# Mutating a minibinder against a response regulator receiver protein

The helical site on this response regulator receiver protein from Cytophagales poses a mixed chemical problem. Aromatic and aliphatic side chains lie beside an aspartate and a lysine, so a binder must cover greasy surface while accommodating charges of both signs.

Target sequence: MKILKYICIVDDQADLRFLLQKLFALSYPNHPVRLFENGQALLNELAHAEVLPALILMDRHMPILDGYQTLIQLKQHETYQPIPVVMMSAEASLAEVRALYRAGTNSFVRKQVDFGAQMEMVSQVGKYWLETNQTE

Starting binder, 82 residues: SRRRARIKALIELILEDWPDAPGRDRRRLDRRARRLEDAADDPPGRDEAVDAFVDELREYPAAGVSSPSGFAMIREFLRNLA

Structure prediction before any mutation:
Amino acid sequence: MKILKYICIVDDQADLRFLLQKLFALSYPNHPVRLFENGQALLNELAHAEVLPALILMDRHMPILDGYQTLIQLKQHETYQPIPVVMMSAEASLAEVRALYRAGTNSFVRKQVDFGAQMEMVSQVGKYWLETNQTE
Amino acid sequence: SRRRARIKALIELILEDWPDAPGRDRRRLDRRARRLEDAADDPPGRDEAVDAFVDELREYPAAGVSSPSGFAMIREFLRNLA
């Protein structure tokens, strides 16, 4: 029927990318999911994209171009600045979280230790950022 | 049933990363998938069918999952979704 704007999941852990992809696809099937191993891969995709994503869910710690540097580049770019960015990290001090918000993250979530908590996180992120254009 | 439909949808999403390949017969995997769908409303049979499906997945190359932790995550996903 209707294909909505895609979701980007940016994380260097292959198993987590797979899990998040399937959880979002099951809960939000009209939002295609695209996966990226690092911030540079995301930025390369955006430079060639004809449609911008509805949401970027991005890990803070990644090789090549980390999440903080990627966030800065996204929010300094006029075209990409409006894209909602949710940053993830397993651990972050208060100062680090404040730095992410100063850099322009729309939200921050702690990466969960267990599977059930990860499922709940995906549901909450989707509810806040995707359901403005979908029926619940 | 609603549970059956959710399990079927998840199996289809998982199998997108286990494509048919030349020289690789996927019929056993597809049989395990159908048995899991059929067992959706029978918790003891469903848990057994989940294990059989995941064990069969490990016998095939995949694009995105190849580690014991990845298969454990798939097992938990299937069990908790139902």
């Amino acid at each position: 029927m209707k294909i909505l704007k895609y979701i980007c999941i940016v994380d260097d852990q292959a198993d987590l990318r797979f899990l998040l992809q399937k959880l979002f696809a099951l809960s939000y099937p009209n939002h295609p999911v695209r996966l990226f191993e690092n911030g540079q891969a995301l930025l390369n995709e955006l430079a060639h994209a004809e449609v911008l994503p509805a949401l970027i869910l991005m890990d803070r710690h990644m090789p090549i171009l980390d999440g903080y540097q990627t966030l800065i580049q996204l929010k300094q770019h006029e075209t990409y600045q409006p894209i909602p960015v949710v940053m993830m990290s397993a651990e972050a001090s208060l100062a680090e979280v404040r730095a992410l918000y100063r850099a322009g993250t729309n939200s921050f979530v702690r990466k969960q230790v267990d599977f059930g908590a990860q499922m709940e996180m995906v549901s909450q992120v989707g509810k806040y950022w995707l359901e403005t254009n979908q029926t619940e | 049933s609603r549970r059956r439909a959710r399990i079927k949808a998840l199996i289809e999403l998982i199998l997108e990363d286990w494509p048919d390949a030349p020289g690789r017969d996927r019929r056993r995997l597809d049989r395990r998938a159908r048995r899991l769908e059929d067992a959706a409303d029978d918790p003891p049979g469903r848990d057994e069918a989940v294990d059989a499906f995941v064990d069969e997945l490990r016998e095939y190359p995949a694009a995105g999952v190849s580690s014991p932790s990845g298969f454990a995550m798939i097992r938990e996903f299937l069990r908790n979704l139902a």

All structures were computed rather than measured, and every effect on binding was a call based on how a model rated the predicted interface.

Initially, the binder's first helix lay against target Phe18, Lys22, Ala25 and Leu26, and its fourth against target Asp15, Phe18, Leu19, Leu23 and Phe115. Each candidate mutated the best binder so far, the incumbent, and was compared with it.

## Leucine 13 to alanine, leucine 81 to valine

Predicted binding was weaker with this pair, and the starting design stayed. Binder Leu13 had rested against target Ala25 and Leu26, its backbone hydrogen-bonded to target Lys22, while Leu81, in the terminal loop, also met target Leu26. The candidate could not be placed reliably. Both mutations removed hydrocarbon from one patch, so either could have been responsible.

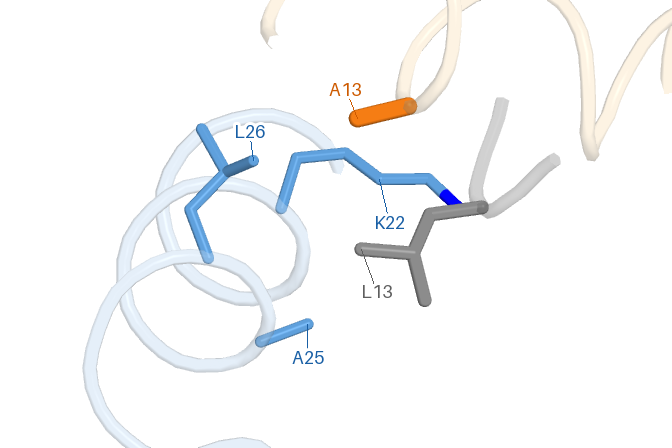
Leucine 13 to alanine beside target Lys22, Ala25 and Leu26, with the old side chain gray, the new one orange and target residues blue. These views use one predicted model apiece and draw its polar contacts as dashes; the text goes by what most predictions agree on, which may be fewer bonds.

## Glycine 70 to isoleucine

Isoleucine here was predicted to be beneficial and was carried forward. In the binder's fourth helix, glycine had only grazed target Asp15, whereas isoleucine lay against both Asp15 and Phe18. It probably filled vacant space beside the aromatic ring.

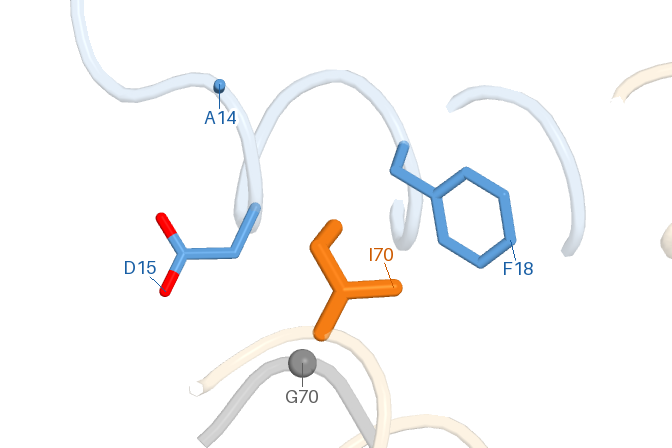
Glycine 70 to isoleucine, with target Ala14, Asp15 and Phe18.

## Serine 69 to arginine

This mutation was predicted to be neutral and was not kept. The serine's hydrogen bond to target Asp15 became a salt bridge. Desolvating and ordering a long, charged side chain may have offset the added attraction.

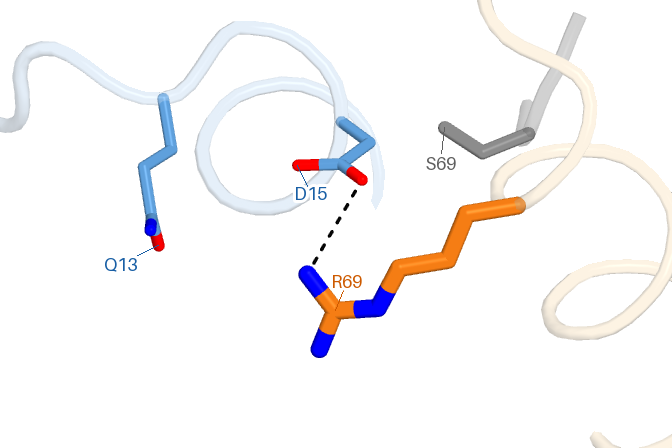
Serine 69 to arginine, with target Gln13 and Asp15.

## Alanine 9 to arginine, alanine 82 to proline

Together these strengthened predicted binding, giving a new incumbent. In the first helix, Arg9 leaned on target Leu26, which alanine had scarcely reached; arginine's aliphatic stem can cover a leucine while its charge stays solvated. The binder's terminal Pro82 brushed target Met119, where alanine had made no stable contact, and binder Phe77 lost a contact with target Leu26. Neither mutation could be credited alone.

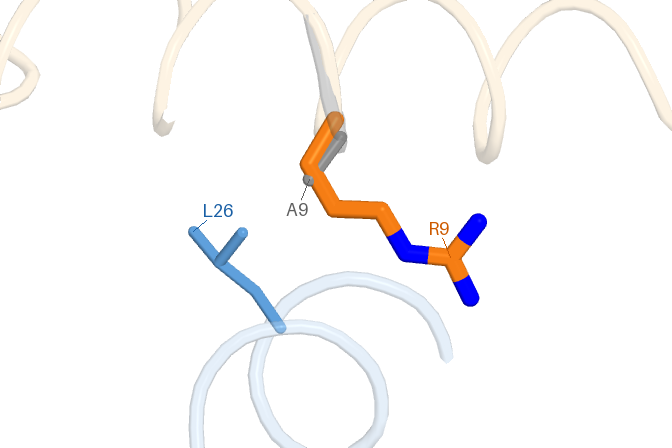
Alanine 9 to arginine, with target Leu26.

## Glutamate 16 to arginine, glutamate 76 to methionine

The combination was predicted to be deleterious and was dropped. Binder Met76 sat more fully against target Phe115 than glutamate had, but Arg16 lost glutamate's faint contact with target Lys22. Reversing the charge near that lysine may have outweighed the new packing.

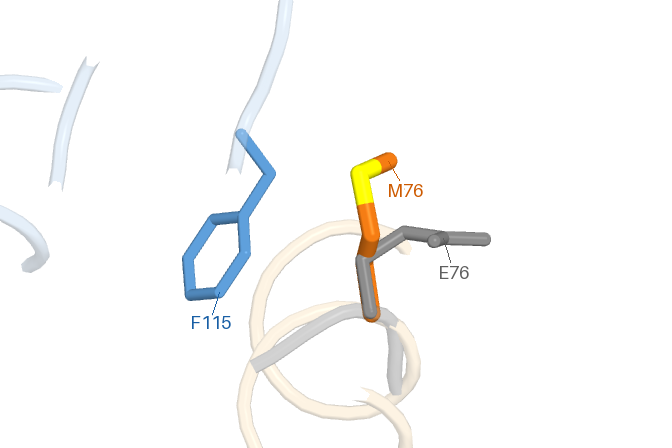
Glutamate 76 to methionine, with target Phe115.

## Aspartate 17 to glutamate, phenylalanine 77 to tyrosine

Predicted binding weakened, leaving the incumbent in place. Binder Glu17 preserved aspartate's contact with target Phe18 and its salt bridge to Lys22, which binder Glu16 now also bridged. Tyr77 retained target Leu19, Leu23 and Phe115, lost Lys22 and hydrogen-bonded to Gln118. The extra polar bonds left the decline unexplained.

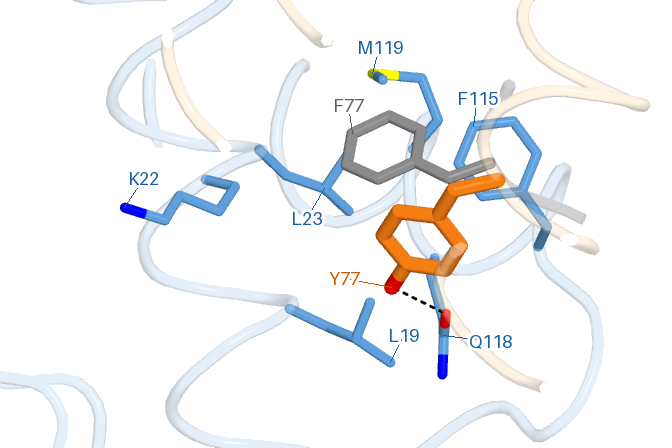
Phenylalanine 77 to tyrosine, with target Leu19, Lys22, Leu23, Phe115, Gln118 and Met119.

## Phenylalanine 77 to alanine

Alanine gave stronger predicted binding and joined the incumbent. Of the ring's partners, target Leu19, Lys22, Leu23 and Phe115, it kept only Phe115. Lost contacts could hardly explain a gain, but a bulky ring may have hindered the seating of the fourth helix, which would also fit the tyrosine result.

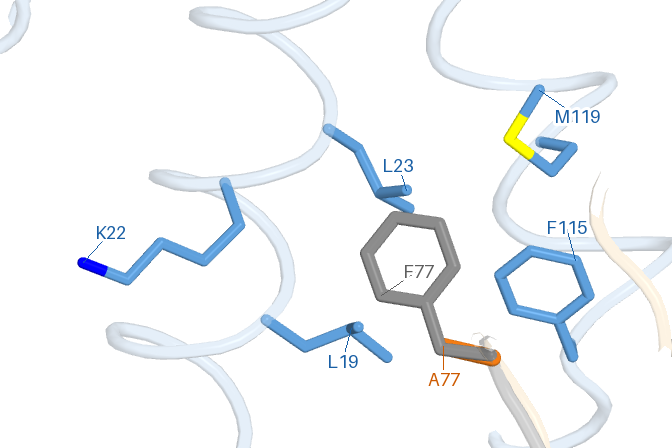
Phenylalanine 77 to alanine, with target Leu19, Lys22, Leu23, Phe115 and Met119.

## Methionine 73 to serine, asparagine 80 to tyrosine

This pair was predicted to be beneficial, and both mutations were retained. Binder Ser73 only skimmed target Asp15 and Leu19, which methionine had covered, while binder Ser69 gained packing against Asp15. Tyr80 met target Phe115 as asparagine had, now with an aromatic surface. Less bulk at 73, the ring at 80, or both could have helped.

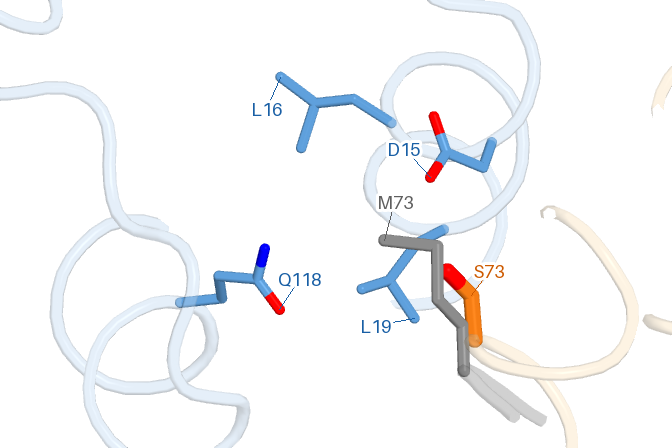
Methionine 73 to serine, with target Asp15, Leu16, Leu19 and Gln118.

## Leucine 13 to alanine, glutamate 16 to lysine

Predicted binding was far weaker, and the candidate was discarded. No trustworthy binding arrangement emerged. Alanine probably left target Ala25 and Leu26 poorly covered, and binder Lys16 may have repelled target Lys22.

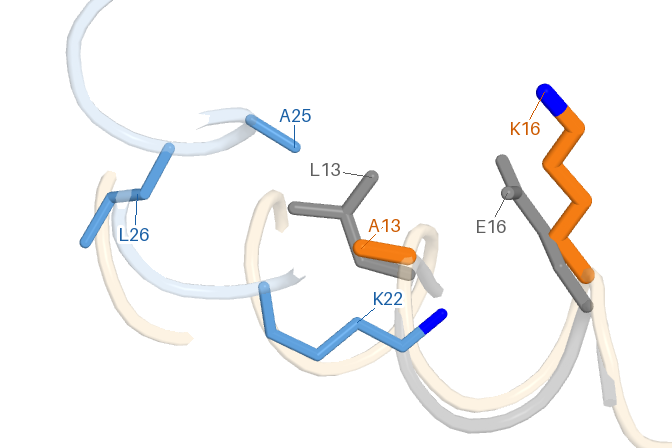
Leucine 13 to alanine, made with glutamate 16 to lysine, near target Lys22, Ala25 and Leu26.

## Leucine 13 to aspartate

Aspartate was predicted to be strongly deleterious and was rejected. Again the binder's position was uncertain. A short carboxylate would be a poor replacement for leucine against the hydrocarbon of target Ala25 and Leu26.

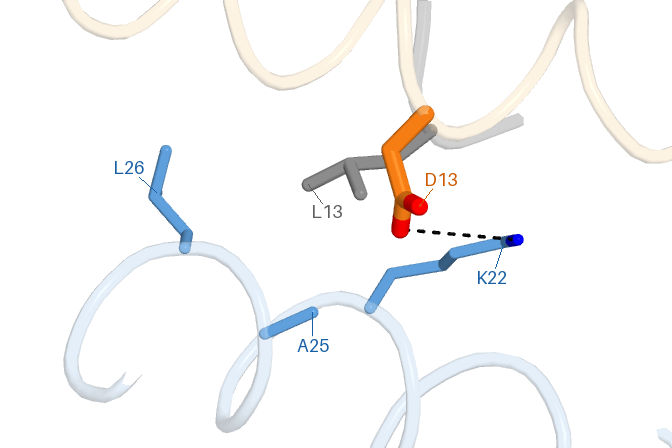
Leucine 13 to aspartate, with target Lys22, Ala25 and Leu26.

## Isoleucine 74 to glutamine, glutamate 76 to aspartate

These mutations weakened predicted binding and were not adopted. Binder Gln74 gave up isoleucine's contact with target Phe18, while Asp76 stayed as marginal to target Phe115 as glutamate had been. Binder Ile14 and Trp18 also left target Phe18. Binder Leu13 traded its backbone hydrogen bond to target Lys22 for packing, and Leu10 settled against target Lys22 and Leu26, suggesting that the first helix had shifted.

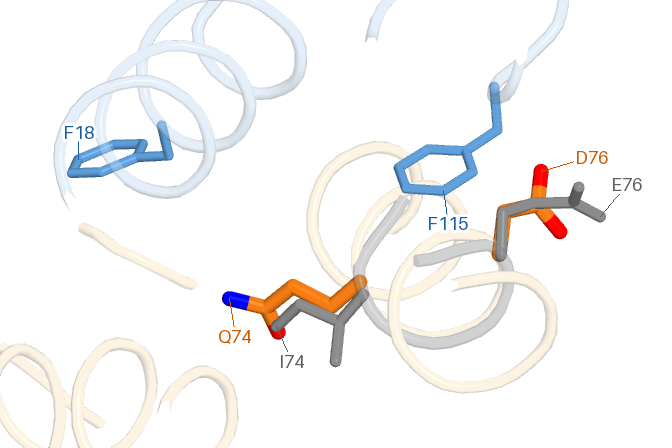
Isoleucine 74 to glutamine and glutamate 76 to aspartate, with target Phe18 and Phe115.

## Isoleucine 74 to aspartate

This single mutation made predicted binding much weaker, so the incumbent stood. Binder Asp74 formed a salt bridge with target Lys22 but abandoned Phe18, and the first helix's contacts changed just as before. Ile74 apparently held together a hydrophobic cluster around the target's ring that an ion pair could not replace.

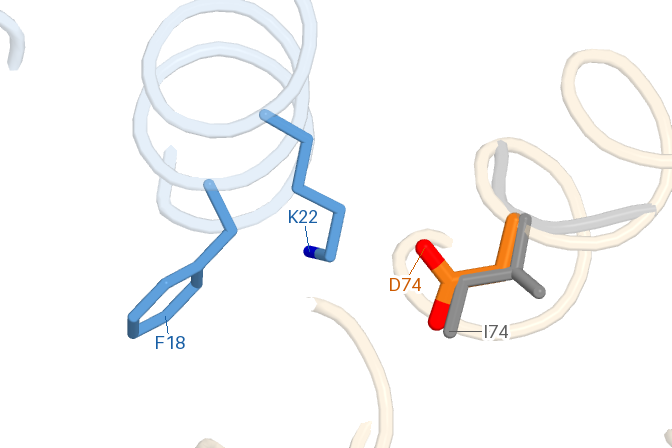
Isoleucine 74 to aspartate, with target Phe18 and Lys22.

## Leucine 13 to phenylalanine

Phenylalanine was predicted to be highly deleterious and was set aside. It kept the backbone hydrogen bond to target Lys22 and the contacts with Ala25 and Leu26, so the contacts offered no explanation. Alongside the alanine and aspartate candidates, it suggested that leucine's shape mattered as well as its hydrophobicity.

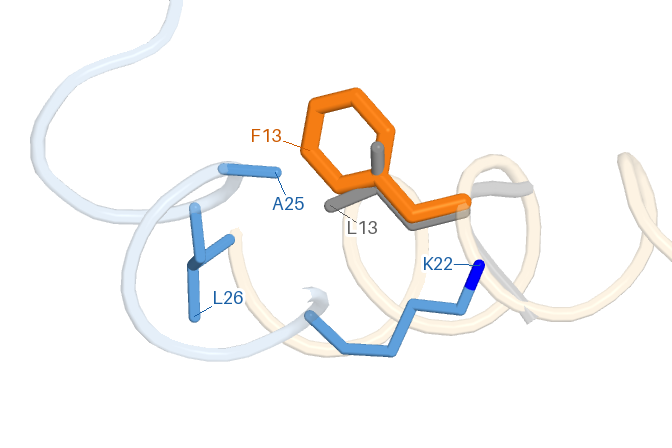
Leucine 13 to phenylalanine, with target Lys22, Ala25 and Leu26.

## Arginine 9 to lysine, leucine 81 to alanine

Predicted binding fell sharply, and neither mutation was kept. Binder Lys9 still met target Leu26, but Ala81 lost leucine's hold on Leu26 and only grazed Met119. New contacts from binder Arg6 to target Leu26 and binder Glu76 to target Phe115 did not compensate. The truncated leucine was the likelier cause, though it was not isolated.

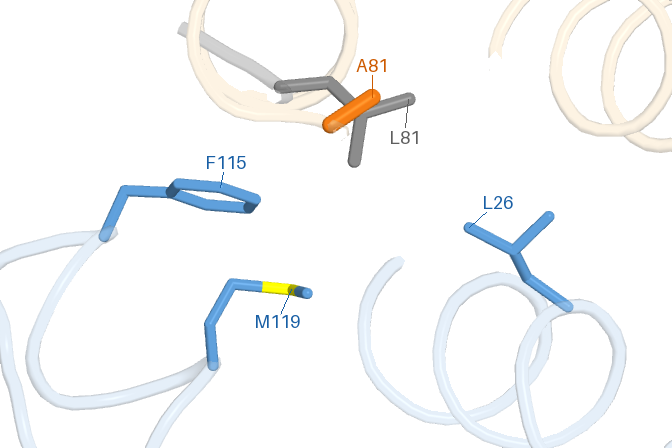
Leucine 81 to alanine, with target Leu26, Phe115 and Met119.

## Arginine 9 to alanine, leucine 81 to glutamate

The pair was predicted to be severely deleterious and went no further. Binder Ala9 hardly reached target Leu26, and Glu81 had no lasting contact, although Tyr80 picked up target Met119. Uncovering Leu26 from both binder positions probably contributed.

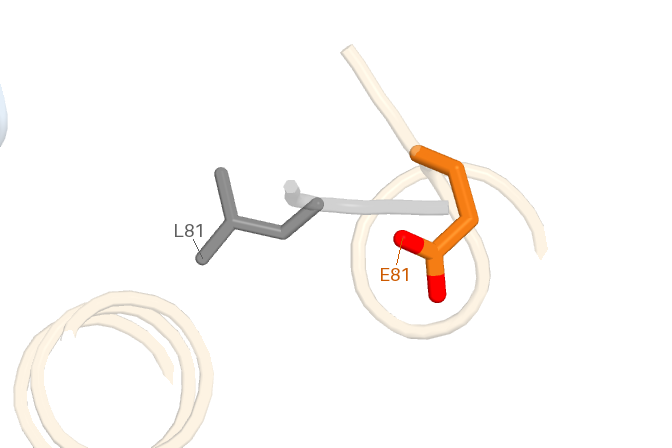
Leucine 81 to glutamate, with the old binder overlaid on the new pose and no target residue near enough to draw.

## Isoleucine 14 to valine, leucine 81 to aspartate

Predicted binding was weaker, and the incumbent remained. Binder Val14 maintained isoleucine's contact with target Phe18. Asp81 disengaged from target Leu26 and Met119, while binder Tyr80 gained target Gly116 and Met119. A carboxylate probably suited this nonpolar patch poorly, though the smaller valine may also have contributed.

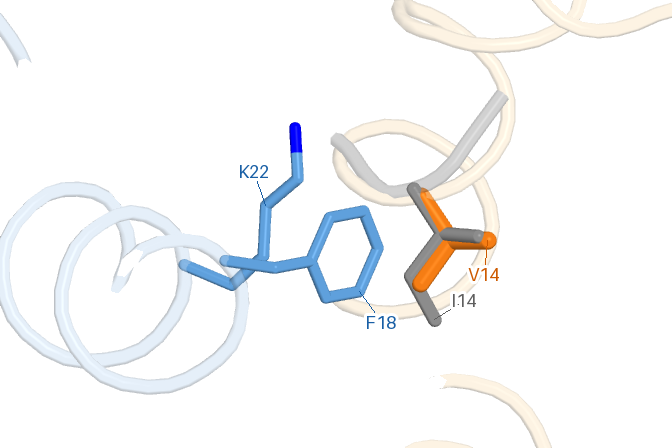
Isoleucine 14 to valine, with target Phe18 and Lys22.

## Leucine 10 to proline

Proline made predicted binding far weaker and was rejected. Binder Leu10 had only brushed target Lys22 and Leu26, yet the candidate had no dependable placement. Lacking an amide hydrogen, proline probably disrupted the first helix.

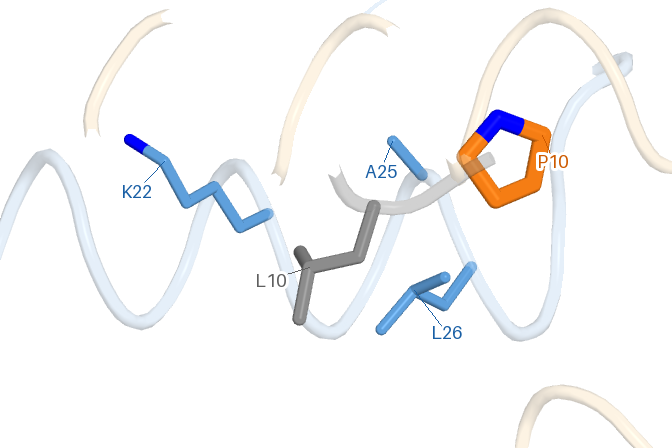
Leucine 10 to proline, with target Lys22, Ala25 and Leu26.

## What the target wants from a binder

The best design was the eighth candidate, carrying Arg9, Ile70, Ser73, Ala77, Tyr80 and Pro82. Its interface was modelled confidently, and its predicted binding was far stronger than the starting design's.

Final sequence: SRRRARIKRLIELILEDWPDAPGRDRRRLDRRARRLEDAADDPPGRDEAVDAFVDELREYPAAGVSSPSIFASIREALRYLP

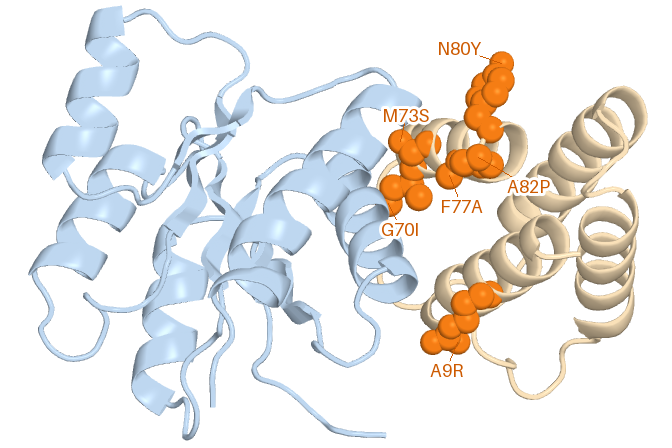
The final complex, with the target pale blue, the binder pale orange and side chains differing from the start as orange spheres.

The predictions favored hydrophobic cover for target Phe18, supplied by binder Ile70 and Ile74 alongside Ile14 and Trp18. Around target Leu26 they favored leucine at binder position 13 and, on evidence from paired mutations, leucine at 81 and a long side chain such as arginine at 9. Facing target Phe115, they preferred alanine at binder position 77, with Ser73 and Tyr80 supported only jointly. Binder Ser69 and Asp17 provided polar partners for target Asp15 and Lys22.

They argued against aspartate or phenylalanine at binder position 13, polar residues at 74 and proline at 10, and less directly against a positive charge at 16 or smaller or acidic residues at 13 and 81. No candidate that added a salt bridge improved predicted binding.